# Reading a nanobody interface with an HTH cro/C1-type protein

The starting design is a 119-residue nanobody (VHH) that sits against an HTH cro/C1-type domain-containing protein, possibly a single domain of it. Every structure and binding effect here is computed, not measured.

Target: MAEKFSHYDSADYLETEEDIRLYLEACQDEGGDDPAFIVHTLGVVARARNMSQLARDSGLTRAGLYKALSPEGNPSFATVQKVAKGLGLKLTIQPISQ

Starting nanobody: QVQLVESGGGLVQAGGSLRLSCAASGSISRADAAGWYRQAPGKQRELVAAIFLGGKTEYADSVKGRFTISRDNAKNTVYLQMNSLKPGDTAVYYCNLIYEKFGSIDEYWGQGTQVTVSS

Backbone model:
Amino acid sequence: MAEKFSHYDSADYLETEEDIRLYLEACQDEGGDDPAFIVHTLGVVARARNMSQLARDSGLTRAGLYKALSPEGNPSFATVQKVAKGLGLKLTIQPISQ
Amino acid sequence: QVQLVESGGGLVQAGGSLRLSCAASGSISRADAAGWYRQAPGKQRELVAAIFLGGKTEYADSVKGRFTISRDNAKNTVYLQMNSLKPGDTAVYYCNLIYEKFGSIDEYWGQGTQVTVSS
């Protein structure tokens, strides 16, 4: 296990649906108001599932999907919705707690 | 940009316990992984324990059931509770943080703390 993190990918540790749920919950808590962080977390979940299948299910080319999920991608909300749906995720709007 | 400082090492008799702390100079809340590694003289550095964003943990087989990793985001600190220590646990222990970026990672290491377990 020497130098395990020289090729670190968070997706390698998301093995179950419970892992993914807890990951997304923590990400929302720690950075849900930051668009770049949200895009990052969707990228992690996409890699944990299947990027080729996600591209097909989202109606994007693989190159387009990869670019959209990069930190520099700045995807439209419509693109984020397509990706989320392709990952089996539901985007919801919740009131901010007071 | 993040500096890590380990503490809590020392000399302890076999069967004893130590708690290592790793204090970060900035927020750890978005770190994708935090971990403890160890290196004995002449050996490769090996993972001891890791905790990931979302709370999942991973342990080396040799420490499973004896060591517990945890993180306190409010204090920007990562801990390793080491129980039932064995002479084979003697090593320099390093903490590490990983921030994943698209196409790369940012990796931060502390300078290490010596743990010596006498028989």

Numbering is sequential along each chain, without an antibody numbering scheme.

In CDR1, Arg30 forms a salt bridge with target Asp34, and Asp32 hydrogen-bonds to target Tyr8 and His40. CDR2 covers the target's Tyr13 and the helix carrying Asp19 and Tyr23. CDR3 stretches from the target's N-terminal loop to its Arg47, Tyr66 and Pro71. Each step makes one substitution in the incumbent, the best design so far.

## Step 1: E100D

E100D is predicted to boost binding. The shorter CDR3 side chain keeps the hydrogen bonds to target Ser10 and the salt bridge with Arg47, and now leans on Ser10 instead of Tyr8 and His40. Target Asp9 remains close, so the gain probably reflects fit more than relief of charge repulsion. This becomes the incumbent.

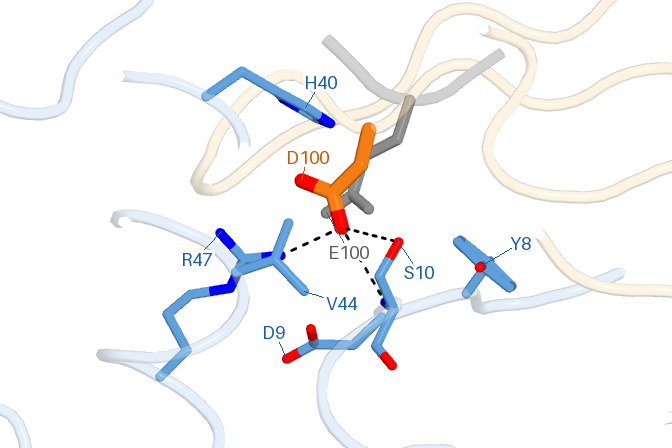
E100D near target Ser10, His40 and Arg47, with the old side chain gray, the new one orange and target residues blue. Here and below, any dashes link polar atoms that lie close in one sampled model; a bond that most other predictions lack is treated as absent in the text.

## Step 2: G54F

G54F ranks about level with the incumbent and is not kept. Where the CDR2 glycine only grazed the target, phenylalanine lies against its Leu14, Asp19, Leu22 and Tyr23. Losses elsewhere may cancel that gain, including binder Leu53's contact with target Cys27 and binder Asp32's backbone hydrogen bond to target Tyr8.

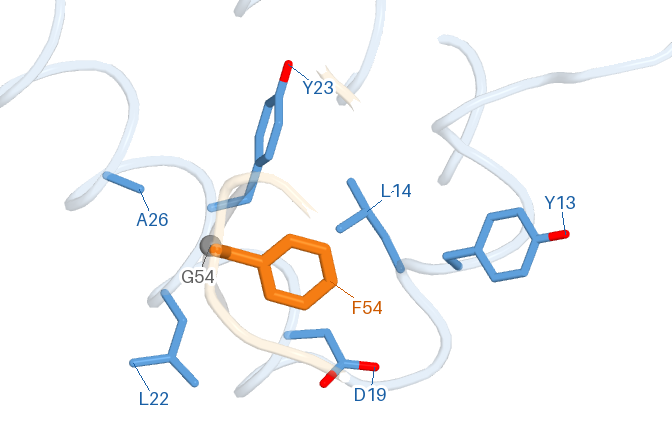
G54F beside target Leu14, Asp19, Leu22 and Tyr23.

## Step 3: E107D

E107D leaves predicted binding essentially unchanged, so Glu107 stays. In this model the CDR3 glutamate just brushes target Phe5, and aspartate just brushes Lys4. Trading one marginal contact for another at the same charge seems to matter little.

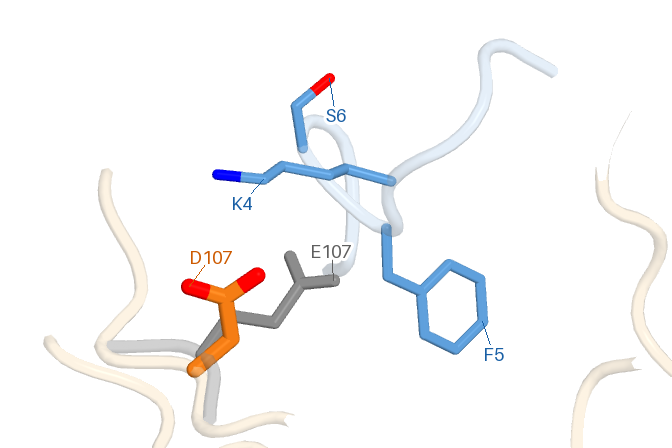
E107D with target Lys4, Phe5 and Ser6.

## Step 4: I105G

With I105G, the design is expected to be a weaker binder and is dropped. The CDR3 isoleucine rests on target Tyr8, which glycine hardly reaches. Binder Ser104 gains a backbone hydrogen bond to that tyrosine, but this apparently cannot replace the hydrophobic contact.

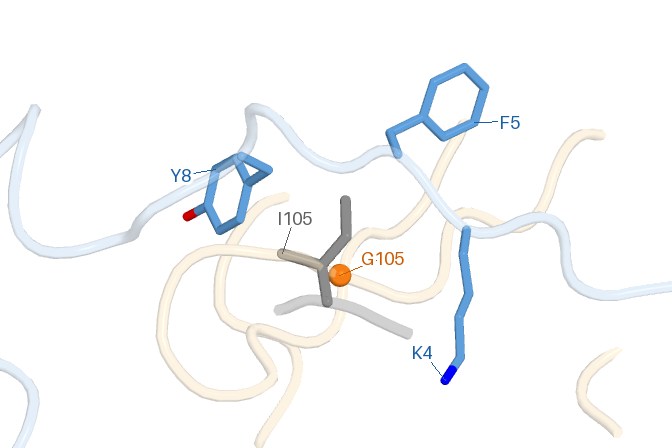
I105G with target Lys4, Phe5 and Tyr8.

## Step 5: F52N

F52N comes out ahead in the prediction and is carried forward. The CDR2 phenylalanine touched target Tyr8 and Tyr13, while asparagine keeps only Tyr13. Binder Ala50 and Lys56 now also settle against Tyr13, and binder Asp32 exchanges its Tyr8 contacts for a hydrogen bond to target Tyr23. Removing the ring may let the loops seat better.

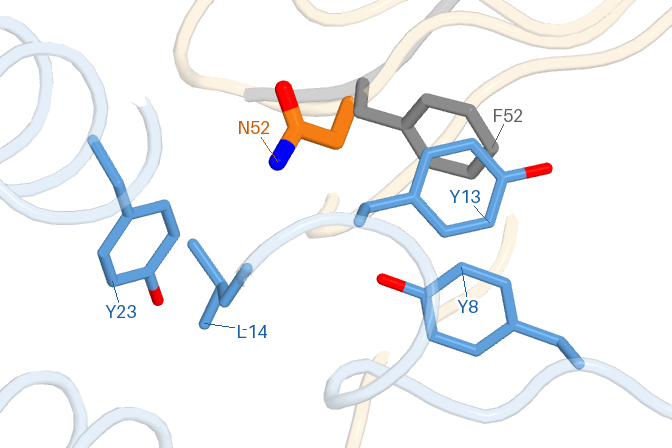
F52N among target Tyr8, Tyr13, Leu14 and Tyr23.

## Step 6: G54D

G54D ranks far lower and is discarded. Unlike glycine, aspartate presses against target Tyr23, but this puts a negative charge by a largely hydrophobic patch close to target Asp19. Since the bulkier phenylalanine was tolerated, charge and the cost of shedding water are likelier culprits than size.

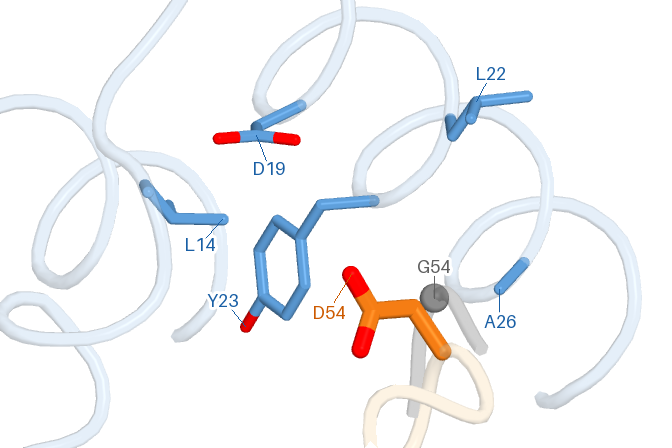
G54D beside target Asp19, Leu22 and Tyr23.

## Step 7: F102T

Binding is predicted to diminish sharply with F102T, so Phe102 stays. This CDR3 ring spans target Gly43, Arg47, Tyr66, Leu69, Ser70 and Pro71, whereas threonine retains only Pro71. A small polar side chain probably leaves most of that site unfilled.

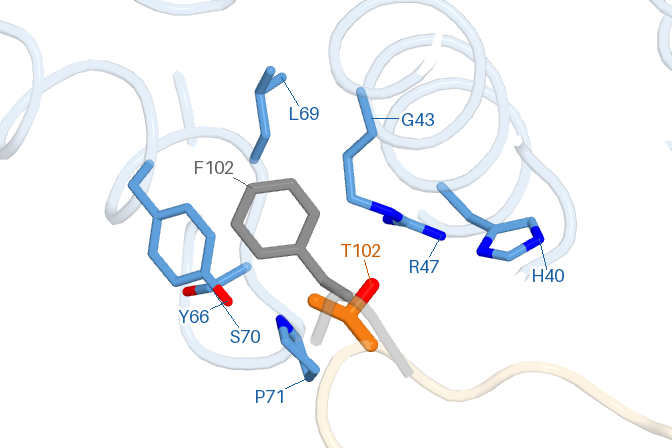
F102T with target Gly43, Arg47, Tyr66, Leu69 and Pro71.

## Step 8: G103S

G103S makes no real difference to the ranking, and the incumbent stands. The CDR3 glycine only skims target Arg47, and serine finds no lasting partner. Neighbouring Phe102 loses its contact with target Gly43, apparently at little cost.

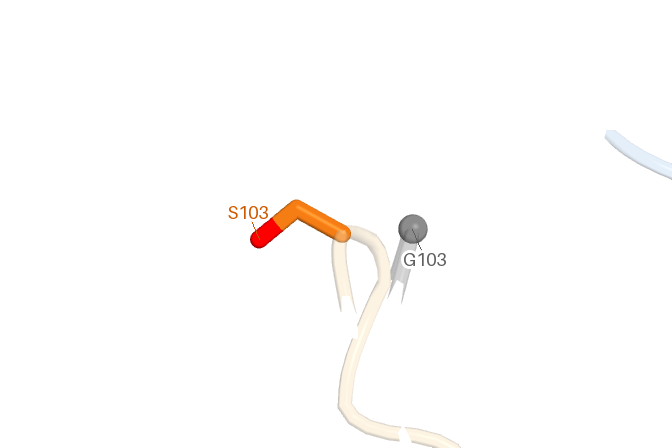
G103S, with no target residue close enough to be drawn.

## Step 9: D32E

D32E is far inferior by the score and is set aside. Glutamate keeps this CDR1 position's hydrogen bonds to target Tyr23 and His40 and adds one to Ser10. Meanwhile, binder Asp100 loses its own bond to Ser10 and its contact with target Val44. The longer acid may be intruding on the space Asp100 uses.

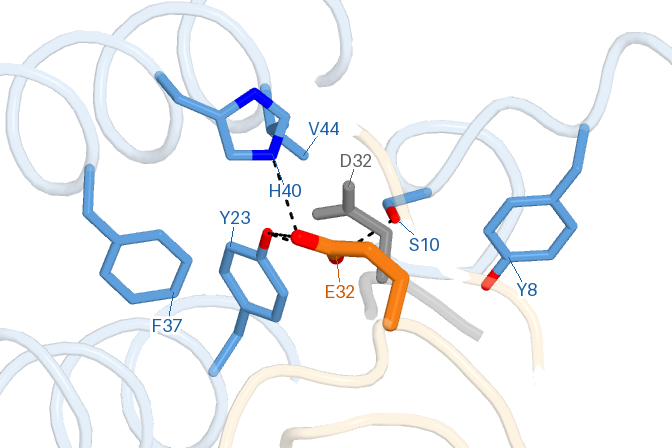
D32E with target Ser10, Tyr23, His40 and Val44.

## Step 10: G103P

G103P comes out behind in the prediction, so Gly103 remains. Like serine, proline makes no stable target contact, but it also restricts the backbone. Binder Ala50, Lys56 and Glu58 all come away from target Tyr13, which suggests that a stiffer CDR3 shifts how the whole nanobody sits.

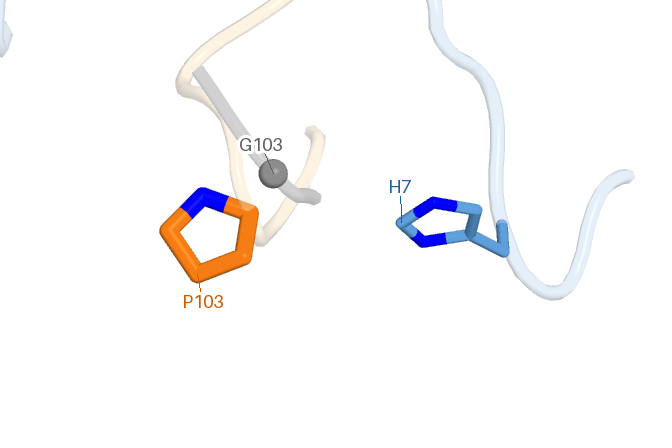
G103P with target His7.

## Step 11: N52I

N52I is expected to bind about as well as the incumbent, which keeps Asn52. Both side chains lie against target Tyr13, though binder Asp32 loses its hydrogen bond to target Tyr23. The tie suggests that the earlier gain here owed more to removing the bulky ring than to adding polarity.

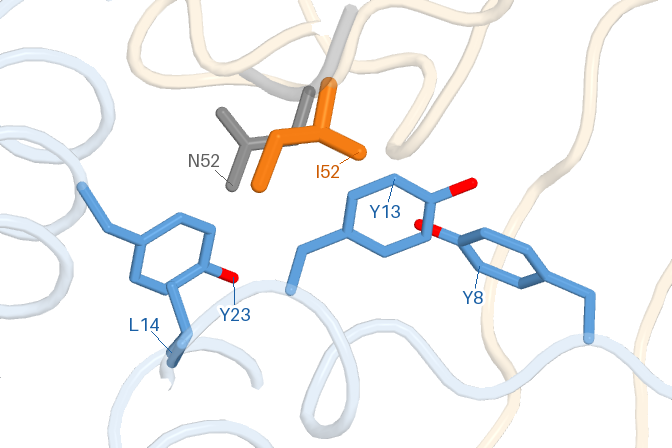
N52I among target Tyr8, Tyr13, Leu14 and Tyr23.

## Step 12: K56N

K56N is expected to be a much weaker binder and goes no further. The CDR2 lysine lies along target Tyr13 and forms a salt bridge with Asp19. Asparagine hydrogen-bonds to Asp19 and the Tyr13 backbone, but seems to lack the charge and length this acidic patch favors.

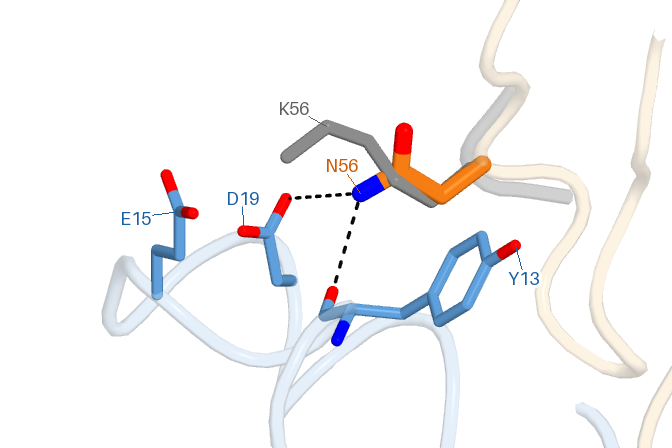
K56N facing target Tyr13, Glu15 and Asp19.

## Step 13: E107L

E107L ranks lower and is not adopted. In the current incumbent, Glu107 is more engaged than in step 3, touching target Lys4 and hydrogen-bonding to the side chain and backbone of Ser6. Leucine gives these up for contact with target Phe5, plausibly a poor trade at a polar edge.

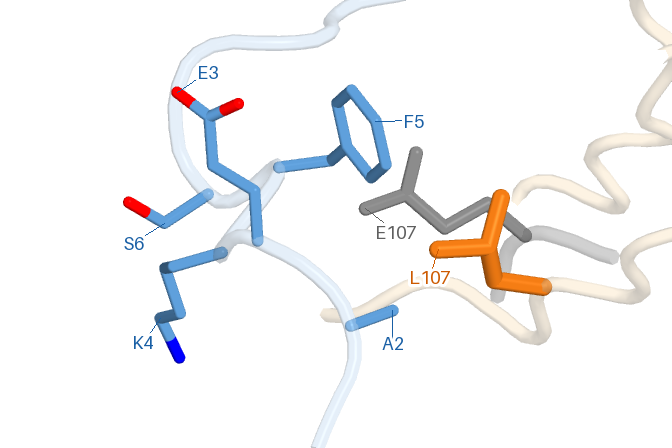
E107L along target Lys4, Phe5 and Ser6.

## Step 14: I105L

I105L is superior by the score and becomes the incumbent. Leucine stays on target Tyr8 and lets go of Lys4. Binder Asn52 gains a hydrogen bond to the target's Tyr13 backbone, and the backbones of binder Asp100 and Phe102 bond to target His40 and Arg47, respectively. Leucine's different branching may allow this seating, although Asp100 loses its salt bridge with Arg47.

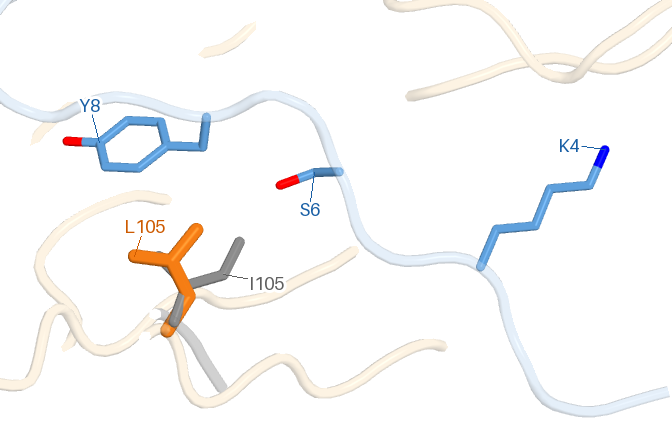
I105L with target Lys4, Ser6 and Tyr8.

## Step 15: L53F

L53F falls far behind in the prediction, so Leu53 stays. The CDR2 leucine touches target Tyr23 and Cys27, and phenylalanine adds Ala26, Glu30 and Phe37. However, binder Asn52 and Asp100 lose their new hydrogen bonds, and Asp100 leaves target Val44. The ring may wedge the surfaces apart despite its wider contact.

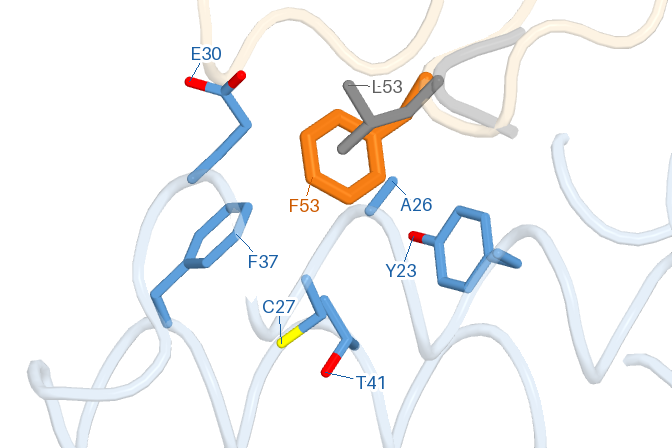
L53F against target Tyr23, Ala26, Cys27, Glu30 and Phe37.

## Step 16: F102W

F102W is predicted to diminish binding and is not kept. Tryptophan covers most of the same site but loses the contact with target Met51 and the backbone hydrogen bond to Arg47. Taken with the threonine result, this suggests a site suited to phenylalanine's size.

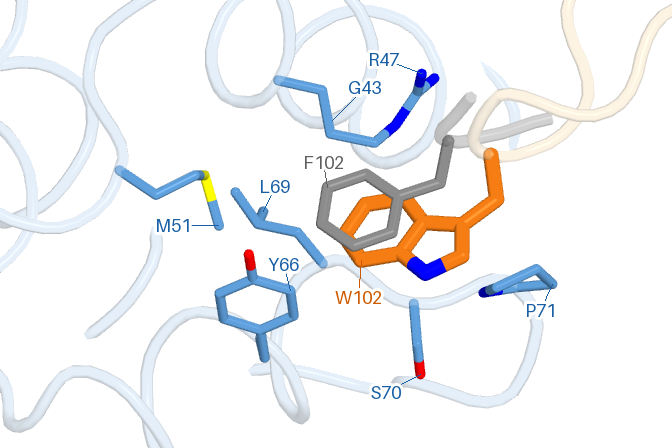
F102W with target Arg47, Met51, Tyr66, Leu69 and Pro71.

## Step 17: K56R

K56R ranks on a par with the incumbent, and Lys56 remains. Arginine preserves the contact with target Tyr13 and the salt bridge to Asp19, and also pairs with Glu15. The extra pairing brings no clear predicted benefit, so either long cation appears sufficient.

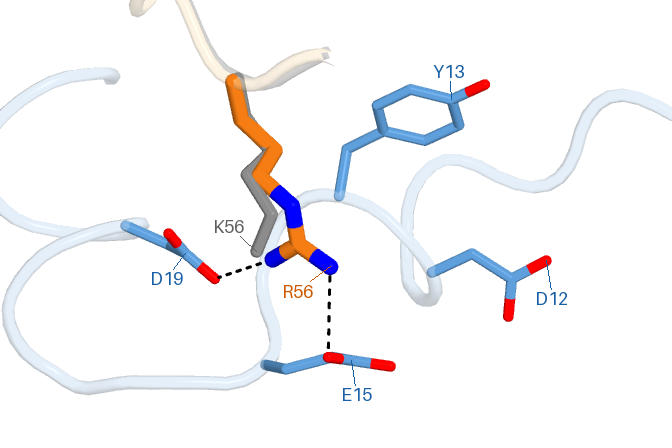
K56R facing target Tyr13, Glu15 and Asp19.

## Step 18: L105P

L105P ranks much lower and is discarded. Proline loses leucine's contact with target Tyr8, and the hydrogen bonds from binder Asn52 to target Tyr13 and from binder Phe102 to target Arg47 disappear. Lost packing and a constrained backbone probably both contribute, even though Asp100 regains its salt bridge.

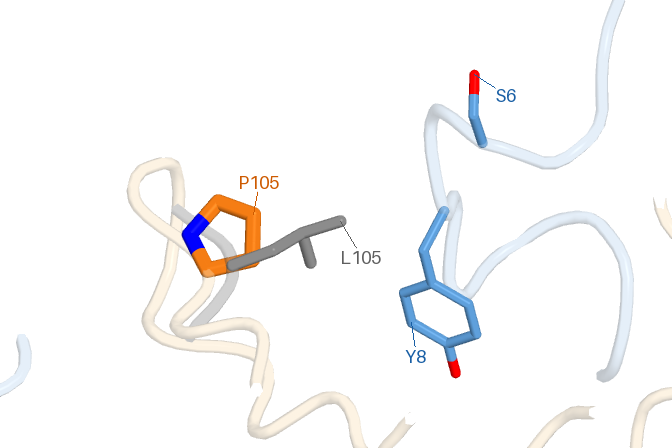
L105P with target Ser6 and Tyr8.

## The resulting design

The best design is the incumbent from step 14, carrying E100D+F52N+I105L. It is predicted to bind far more strongly than the start, and its interface is modelled with confidence.

Final nanobody: QVQLVESGGGLVQAGGSLRLSCAASGSISRADAAGWYRQAPGKQRELVAAINLGGKTEYADSVKGRFTISRDNAKNTVYLQMNSLKPGDTAVYYCNLIYDKFGSLDEYWGQGTQVTVSS

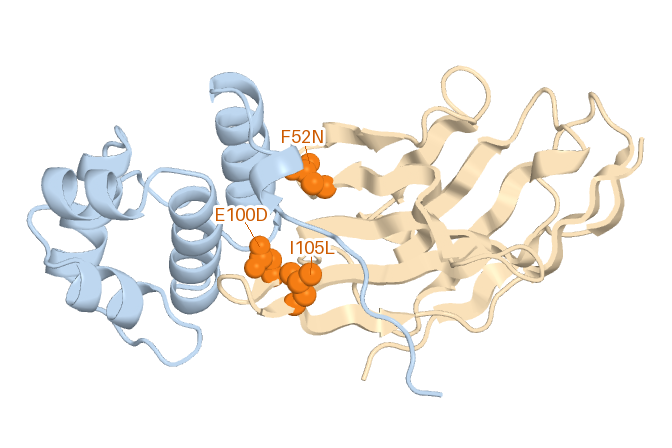
The whole final complex, with the target pale blue, the binder pale orange and the changed side chains as orange spheres.

## What this target wants

In CDR3, the predictions favor phenylalanine at binder position 102 for the site around target Arg47, Tyr66 and Leu69, and leucine at 105 against target Tyr8. They prefer aspartate to glutamate at both 100 and CDR1 position 32, near target Ser10 and His40. An acid suits 107, by target Ser6.

In CDR2, they favor a medium-sized residue such as asparagine or isoleucine at 52 against target Tyr13, leucine at 53 against Tyr23 and Cys27, and lysine or arginine at 56 facing Asp19. Position 54 tolerates glycine or phenylalanine, and 103 in CDR3 tolerates glycine or serine.

The predictions argue against aspartate at 54, loss of the charge at 56, leucine at 107, glycine at 105, proline at 103 or 105, phenylalanine at 53, and threonine or tryptophan at 102. Added contacts at one position often fail to help when its neighbours lose theirs.